The target is RNA pyrophosphohydrolase from Alphaproteobacteria.

Target sequence: MRLLLRLYPFARFFLRLYWRFSRPLTAGARVLVIDEKDRVLLVRHTYLPGWYLPGGGVDGGETMRRAAERELWEEVGVTPKEELEFFGLYANFAEFKSDHVSLFVLRAFDIEARPNREIAEFGFFCQDALPVETSKATRVRIREVMDDLTPPDHWAVD

Starting minibinder sequence: MKILTEEDLKKYKSEEALEEFIRARWEAGERPLALEDADGNIYYAVNKDFLDELLRKARELRARA

A model of the two together, with the target as the first chain:
Amino acid sequence: MRLLLRLYPFARFFLRLYWRFSRPLTAGARVLVIDEKDRVLLVRHTYLPGWYLPGGGVDGGETMRRAAERELWEEVGVTPKEELEFFGLYANFAEFKSDHVSLFVLRAFDIEARPNREIAEFGFFCQDALPVETSKATRVRIREVMDDLTPPDHWAVD
Amino acid sequence: MKILTEEDLKKYKSEEALEEFIRARWEAGERPLALEDADGNIYYAVNKDFLDELLRKARELRARA
């Protein structure tokens, strides 16, 4: 371990060079949580402006559905009371990776208090009163789910 | 868990009294604290780092005409 740390600057340089040429495939999962009054769960991170759907990256050895359940618990303390319903799969490409995001829907759940350093706040919002800083992609995903529209291939909105 | 509303918050005679009430409930273990705003949105404070933001929202909601 300590020898590897002494070599870290060289290893880091070659690793970054590798990533520029390899463009790894990654997976993420997001969940649209809807309460009995059709309000939607959004989160605000301490380190990123705007309101987003809860979710995150898929770890090795877990399914997208399992990752979605794990992220719900870790971020907001939500525990599903039903199986998450798959809605769509989206390309969300970045400079150094090809990310693919699954979107799930959840309507029956419990919520418990949970410490979290990465989340500044979360809330359940009426669809006609979403926070002004809600991301464009999030607004479109909410409409697509609520109106049962066919999802597009890409997460980003022009 | 009880969601605090504008009606609940306006019962307090001052911002200071409102803050004391909310902090006392937090210290007594009432968690998560939840607040419904005028638009029907519900905000949750799940740990102490977020309680100040909830208090700011509560003061604003209490002060509405």

All structures here, and all gains, losses and neutral effects, are computational estimates rather than measurements.

E53→A is predicted to be deleterious. In helix 3 of the binder, E53 only grazes target E121, and the mutant cannot be placed reliably on the target, so the contacts leave the loss unexplained. The starting design remains the baseline.

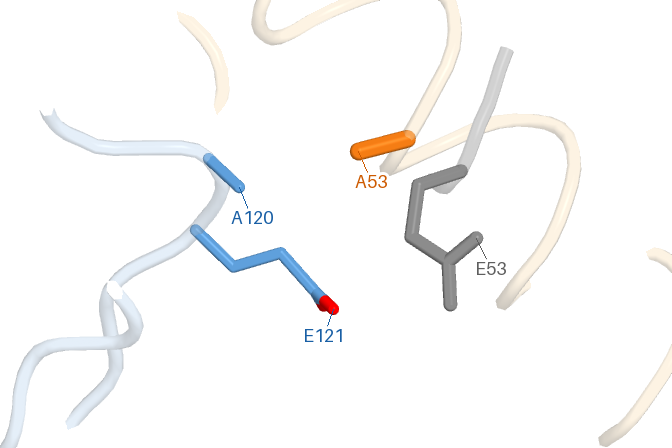
E53→A beside target A120 and E121, with the old side chain gray, the new one orange and target residues blue. In every panel, a dashed line is a polar contact in that particular model; some don't hold up in repeat predictions, and the text doesn't count them.

F50→N + E53→R comes out behind in the prediction. These helix 3 substitutions remove a ring that rests on target A120 and reverse a charge near target E121. With no dependable model of the complex, neither can be singled out.

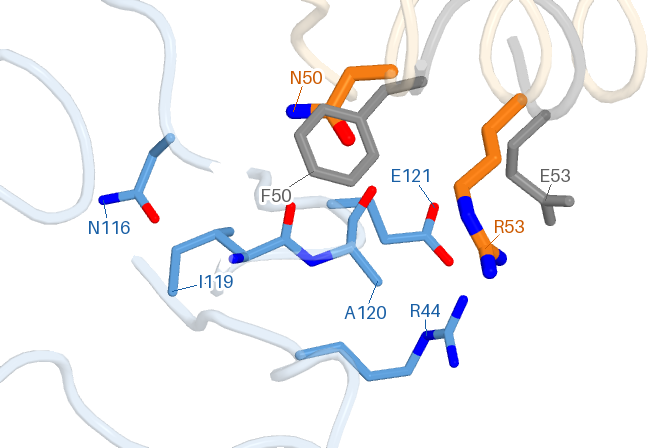
F50→N + E53→R near target R44, N116 and I119 to E121.

G40→M + E53→R is expected to reduce affinity. Binder G40, in strand 3, hydrogen-bonds through its backbone to target R39, while the mutant's placement is uncertain. Methionine may fit poorly where glycine sat, though the charge reversal could also be responsible.

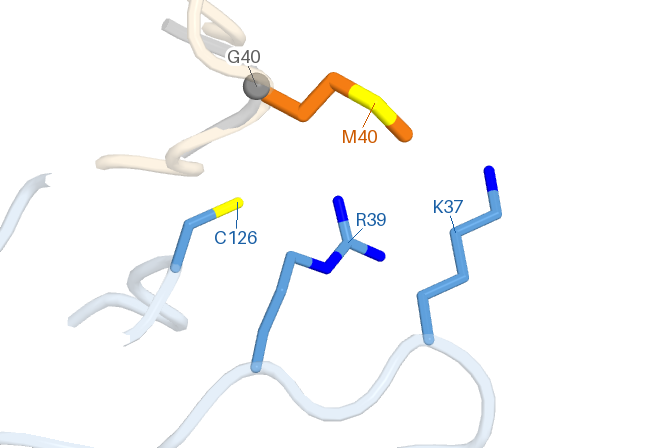
G40→M near target K37, R39 and C126.

G40→E + N41→A is predicted to be strongly deleterious. Binder N41 lies against target F125 and hydrogen-bonds to the backbone of target C126 and A129. Alanine cannot make those side-chain bonds, and glutamate may strain the glycine position, but no reliable complex emerges to test either idea.

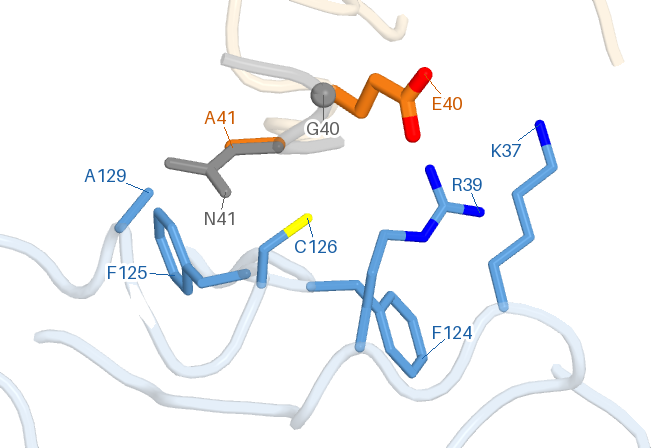
G40→E + N41→A beside target R39, F125, C126 and A129.

Y44→V + V46→A comes out ahead in the prediction and becomes the baseline. In strand 3, V44 keeps the backbone hydrogen bonding and packing with target F122, though not the tyrosine's contact with target F124. In the following loop, A46 trades valine's contact with target F122 for backbone hydrogen bonds to target N116 and A120 and packing against I119. Binder P32 also reaches target P115. Smaller side chains may let the backbones approach more closely, though the credit belongs to the pair.

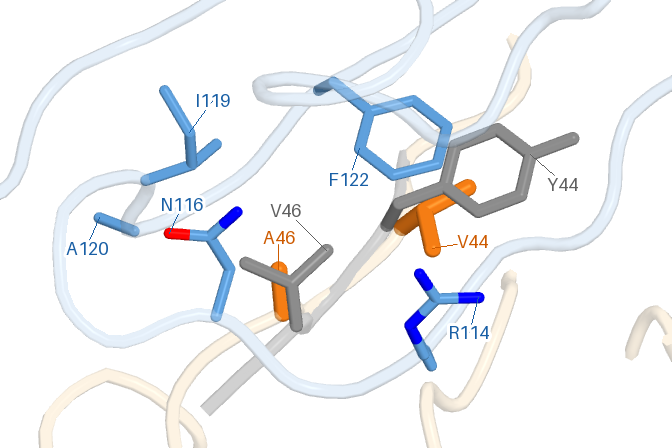
Y44→V + V46→A with target N116, I119, A120 and F122, the old binder overlaid on the new pose.

F50→Q is expected to enhance affinity and is kept. The phenylalanine contacts target T46 and A120, whereas glutamine hydrogen-bonds to the backbone of target I119 and leans on F122. An amide plausibly suits this exposed backbone better than a ring. The binder also shifts: its V44 meets target F124, while its R31 and P32 leave target P115.

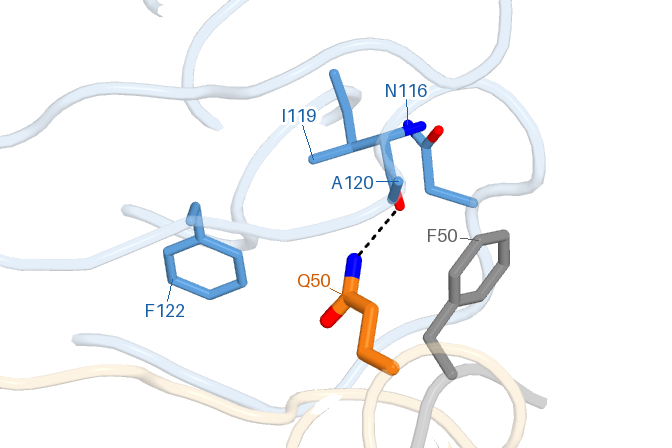
F50→Q with target I119, A120 and F122, the old binder overlaid on the new pose.

K57→R joins the baseline with a predicted benefit. The helix 3 lysine makes only marginal contact with target E121 at this stage, but arginine forms a salt bridge, perhaps through its longer reach and broader charged group. Binder Y43 also gains contact with target W51.

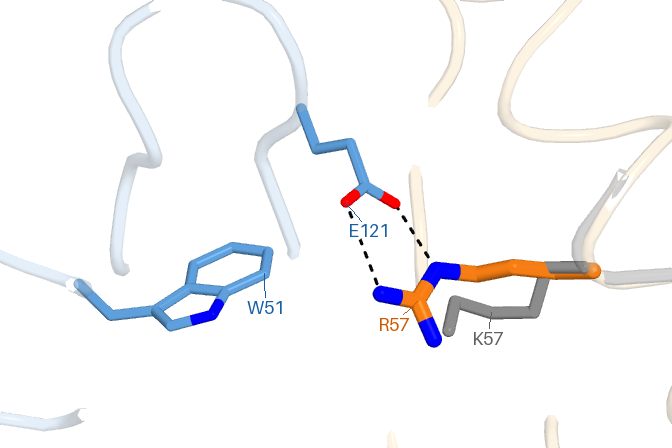
K57→R beside target W51 and E121.

With Q50→D, the prediction falls far behind the baseline. Aspartate only brushes target I119 and A120, losing glutamine's hydrogen bond and its contact with target F122. The likely reason is that this shorter, negative side chain cannot donate a hydrogen bond to a backbone carbonyl. Binder R57 also ends up near the like-charged target R44.

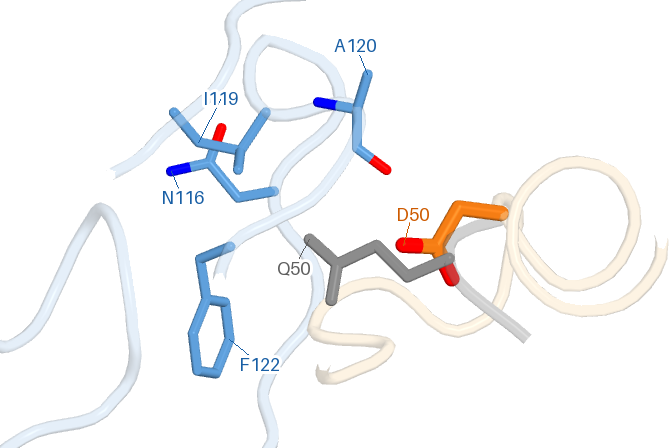
Q50→D near target N116, I119, A120 and F122.

P32→E + Y43→R is expected to reduce affinity sharply. Binder loop position 32 keeps its contact with target A113 but loses E112, which now shares its charge. In strand 3, R43 forms a salt bridge with target E121 and still touches F125, but gives up W51. The new bridge apparently cannot offset the lost packing, although the two effects are not separated.

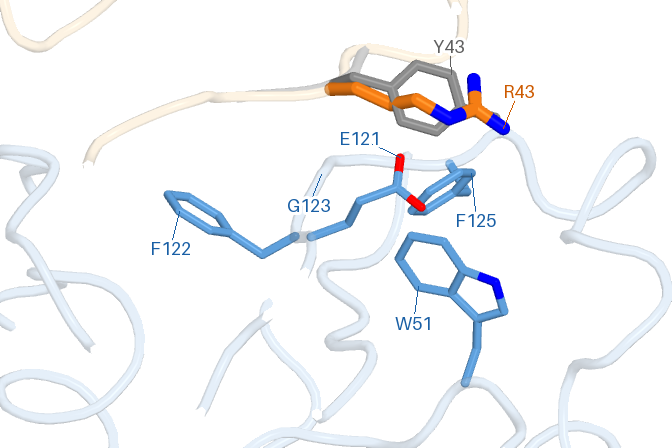
Y43→R among target W51, E121 and F125.

I42→L is predicted to be beneficial and is carried forward. Both strand 3 residues lie against target R39 and pair with the backbone of target F124. Leucine's shape may fit better, but the unchanged contacts do not explain the gain.

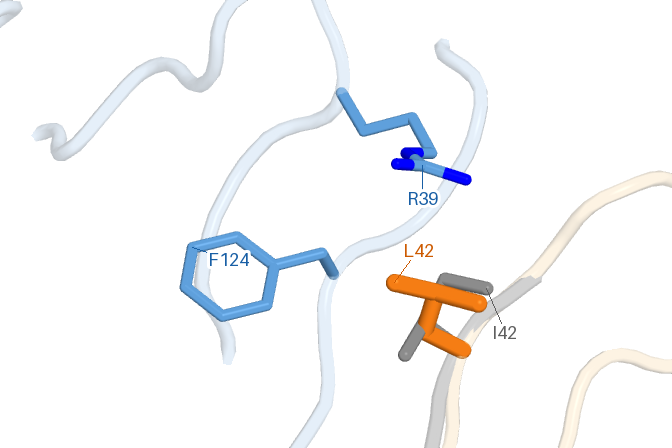
I42→L beside target R39 and F124.

N41→V comes out far behind in the prediction. Valine preserves the contact with target F125 but loses the hydrogen bonds to the backbone of target C126 and A129, and binder D39 slips off A129. Because this substitution stands alone, it suggests that the asparagine's amide matters beyond simply filling space.

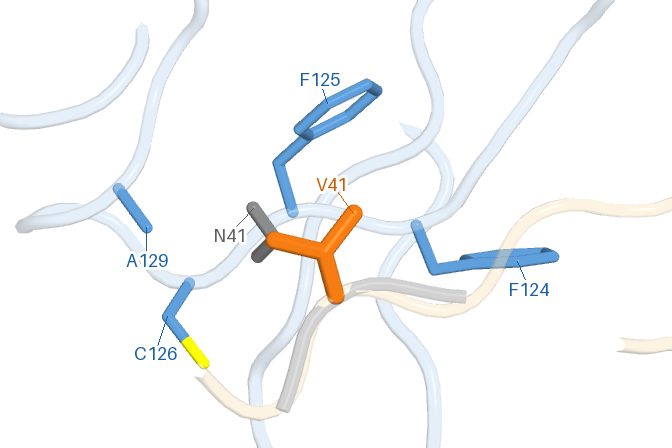
N41→V beside target F125, C126 and A129.

For D37→N + N47→S, the prediction is enhanced affinity, and both enter the baseline. Binder position 37, in strand 2, has no lasting target contact either way. Loop residue 47 exchanges hydrogen bonds to the backbone of target R114 and N116 for contact with P115, while binder R31 replaces A46 against target A113. These exchanges offer no clear cause for the gain.

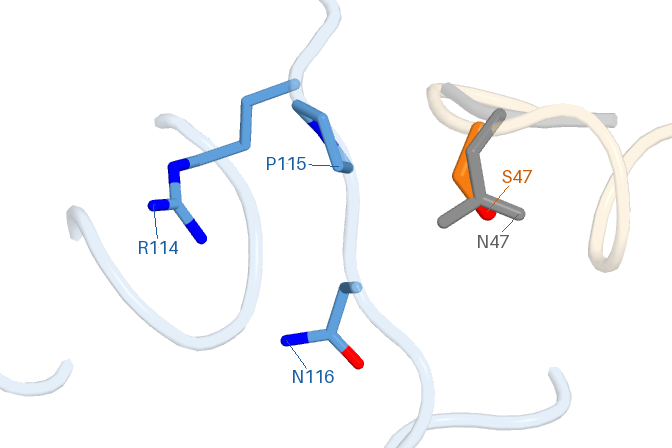
N47→S beside target R114, P115 and N116.

L35→V + L61→A comes out ahead in the prediction and is retained. Neither position, in strand 2 and helix 3 respectively, steadily touches the target before or after. Elsewhere, binder M1 meets target I111, binder E36 forms a salt bridge with target R39, and binder S47 hydrogen-bonds to the backbone of target N116. The effect may be indirect, through the binder's own packing.

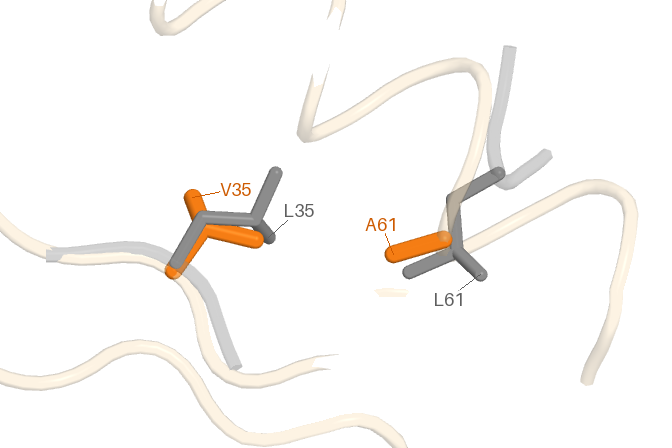
L35→V + L61→A, with no target residue near enough to draw.

A large drop in affinity is predicted for P32→K + V44→Y. Lysine forms a salt bridge with target E112 but loses proline's contacts with target I111 and A113. The restored tyrosine adds contacts with target I111 and G123, yet binder A46 loses its backbone pairing with target R114. Extra bulk or a looser loop could each disturb the fit.

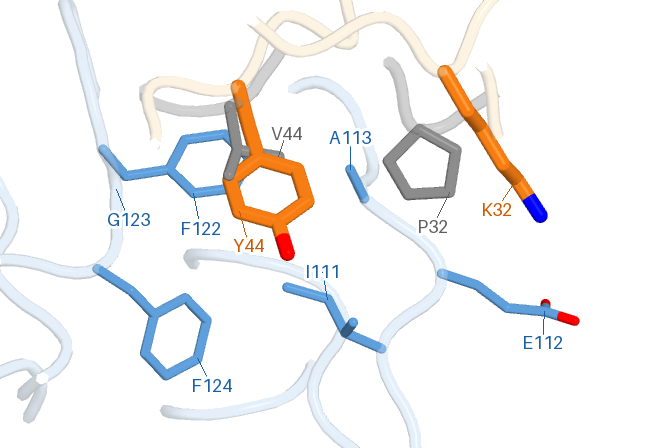
P32→K + V44→Y with target I111 to A113 and F122 to F124.

P32→S is predicted to be deleterious. Proline lies across target I111, E112 and A113, whereas serine hardly reaches A113. Binder M1 and R31 also lose their hold on that stretch, suggesting that the rigid ring both supplies packing and steadies its surroundings.

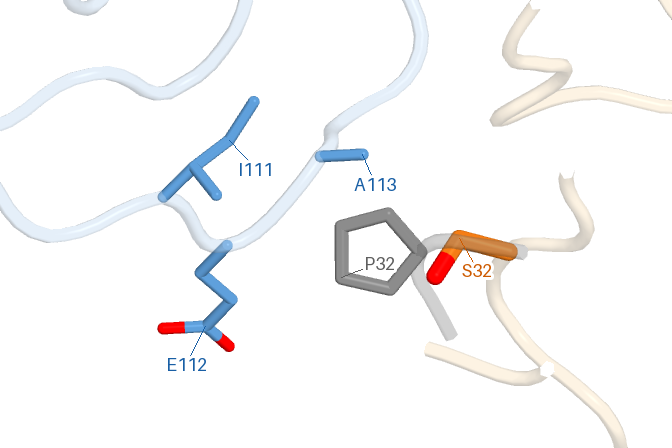
P32→S beside target I111, E112 and A113.

Y43→W is about neutral in the prediction, so the baseline keeps tyrosine. Tryptophan maintains the contacts with target W51 and F125 and adds one with E121. Either aromatic ring seems to serve, with no evident reward for the larger one.

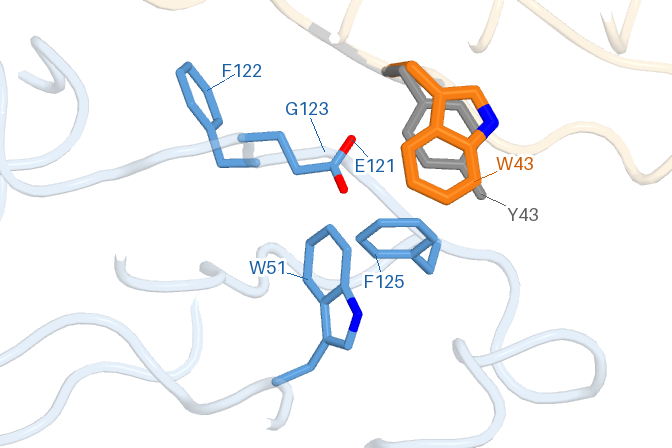
Y43→W among target W51, E121 and F125.

E36→W + V44→I is expected to reduce affinity greatly. In strand 2, tryptophan replaces the salt bridge to target R39 with a glancing contact. Binder I44 keeps valine's interactions with target F122 and F124 and adds G123. The lost charge pair is a plausible cause, but crowding by isoleucine cannot be excluded.

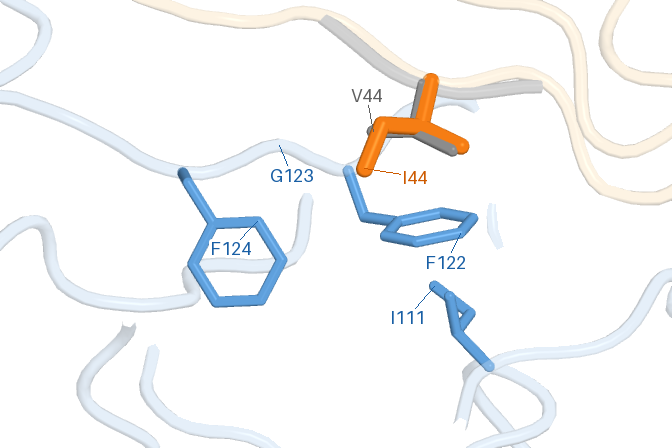
V44→I near target I111, F122, G123 and F124.

A46→Y + E53→D lands far behind in the prediction. Tyrosine spreads over target A113, R114 and P115 but loses alanine's backbone pairing with R114 and its contact with target F122. Binder S47 also loses its bond to target N116. Aspartate keeps glutamate's contacts, including a salt bridge to target R44, so bulk in the loop is the likelier explanation, though it is not tested alone.

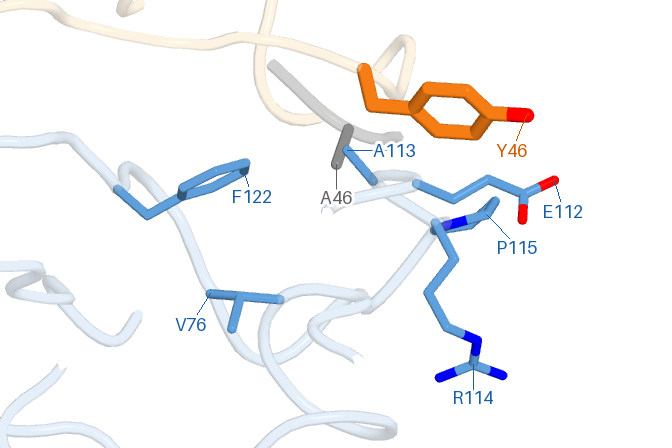
A46→Y near target A113, R114, P115 and F122.

D39→Q + N41→L is predicted to be highly deleterious. Binder loop position 39 loosens its contact with target A129. Leucine settles against target W51, E121 and F125 without asparagine's hydrogen bonds to target C126 and A129. This fits the earlier losses at binder position 41, although the glutamine may contribute.

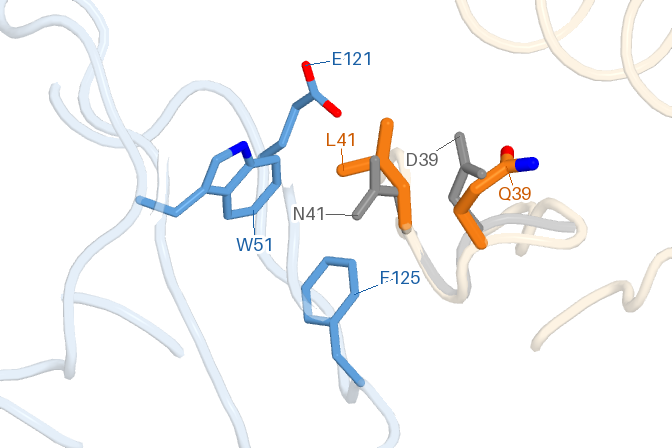
D39→Q + N41→L with target W51, E121 and F125, the old binder overlaid on the new pose.

The best design overall carries L35→V + D37→N + I42→L + Y44→V + V46→A + N47→S + F50→Q + K57→R + L61→A. It comes out far ahead of the start in the prediction, with a confidently modelled interface.

Final sequence: MKILTEEDLKKYKSEEALEEFIRARWEAGERPLAVENADGNLYVAASKDQLDELLRRAREARARA

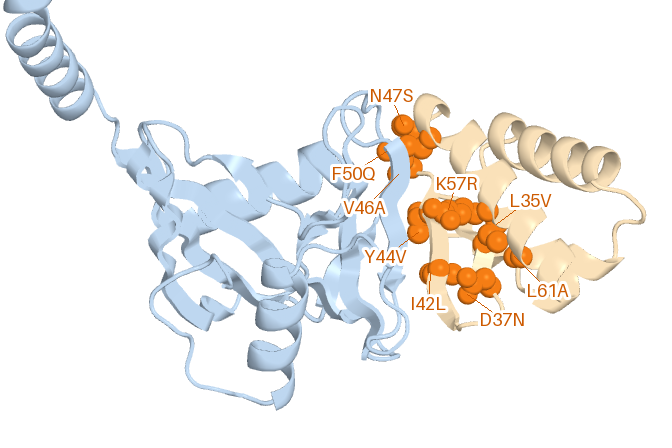
The final complex, with the target pale blue, the binder pale orange and side chains that differ from the start as orange spheres.

The predictions favor a binder strand that pairs with the backbone of target F122 and F124, with leucine at binder position 42, an aromatic ring at 43 against target W51 and F125, and a compact valine at 44. On either side, they favor amides that bond to the target backbone: binder N41 for target C126 and A129, and binder Q50 for target I119. Small residues at binder positions 46 and 47 appear to suit the target's R114 to N116 loop, as proline at 32 suits target I111 to A113. Salt bridges complete the modelled interface, notably from binder E36, E53 and R57 to target R39, R44 and E121, respectively.

The predictions disfavor nonpolar replacements for binder N41, aspartate at 50 and loss of the proline at 32. On evidence from paired substitutions only, they also argue against replacing binder G40 or adding bulk at 36, 44 or 46. New side-chain contacts appear to be a poor trade when they cost backbone pairing with this target.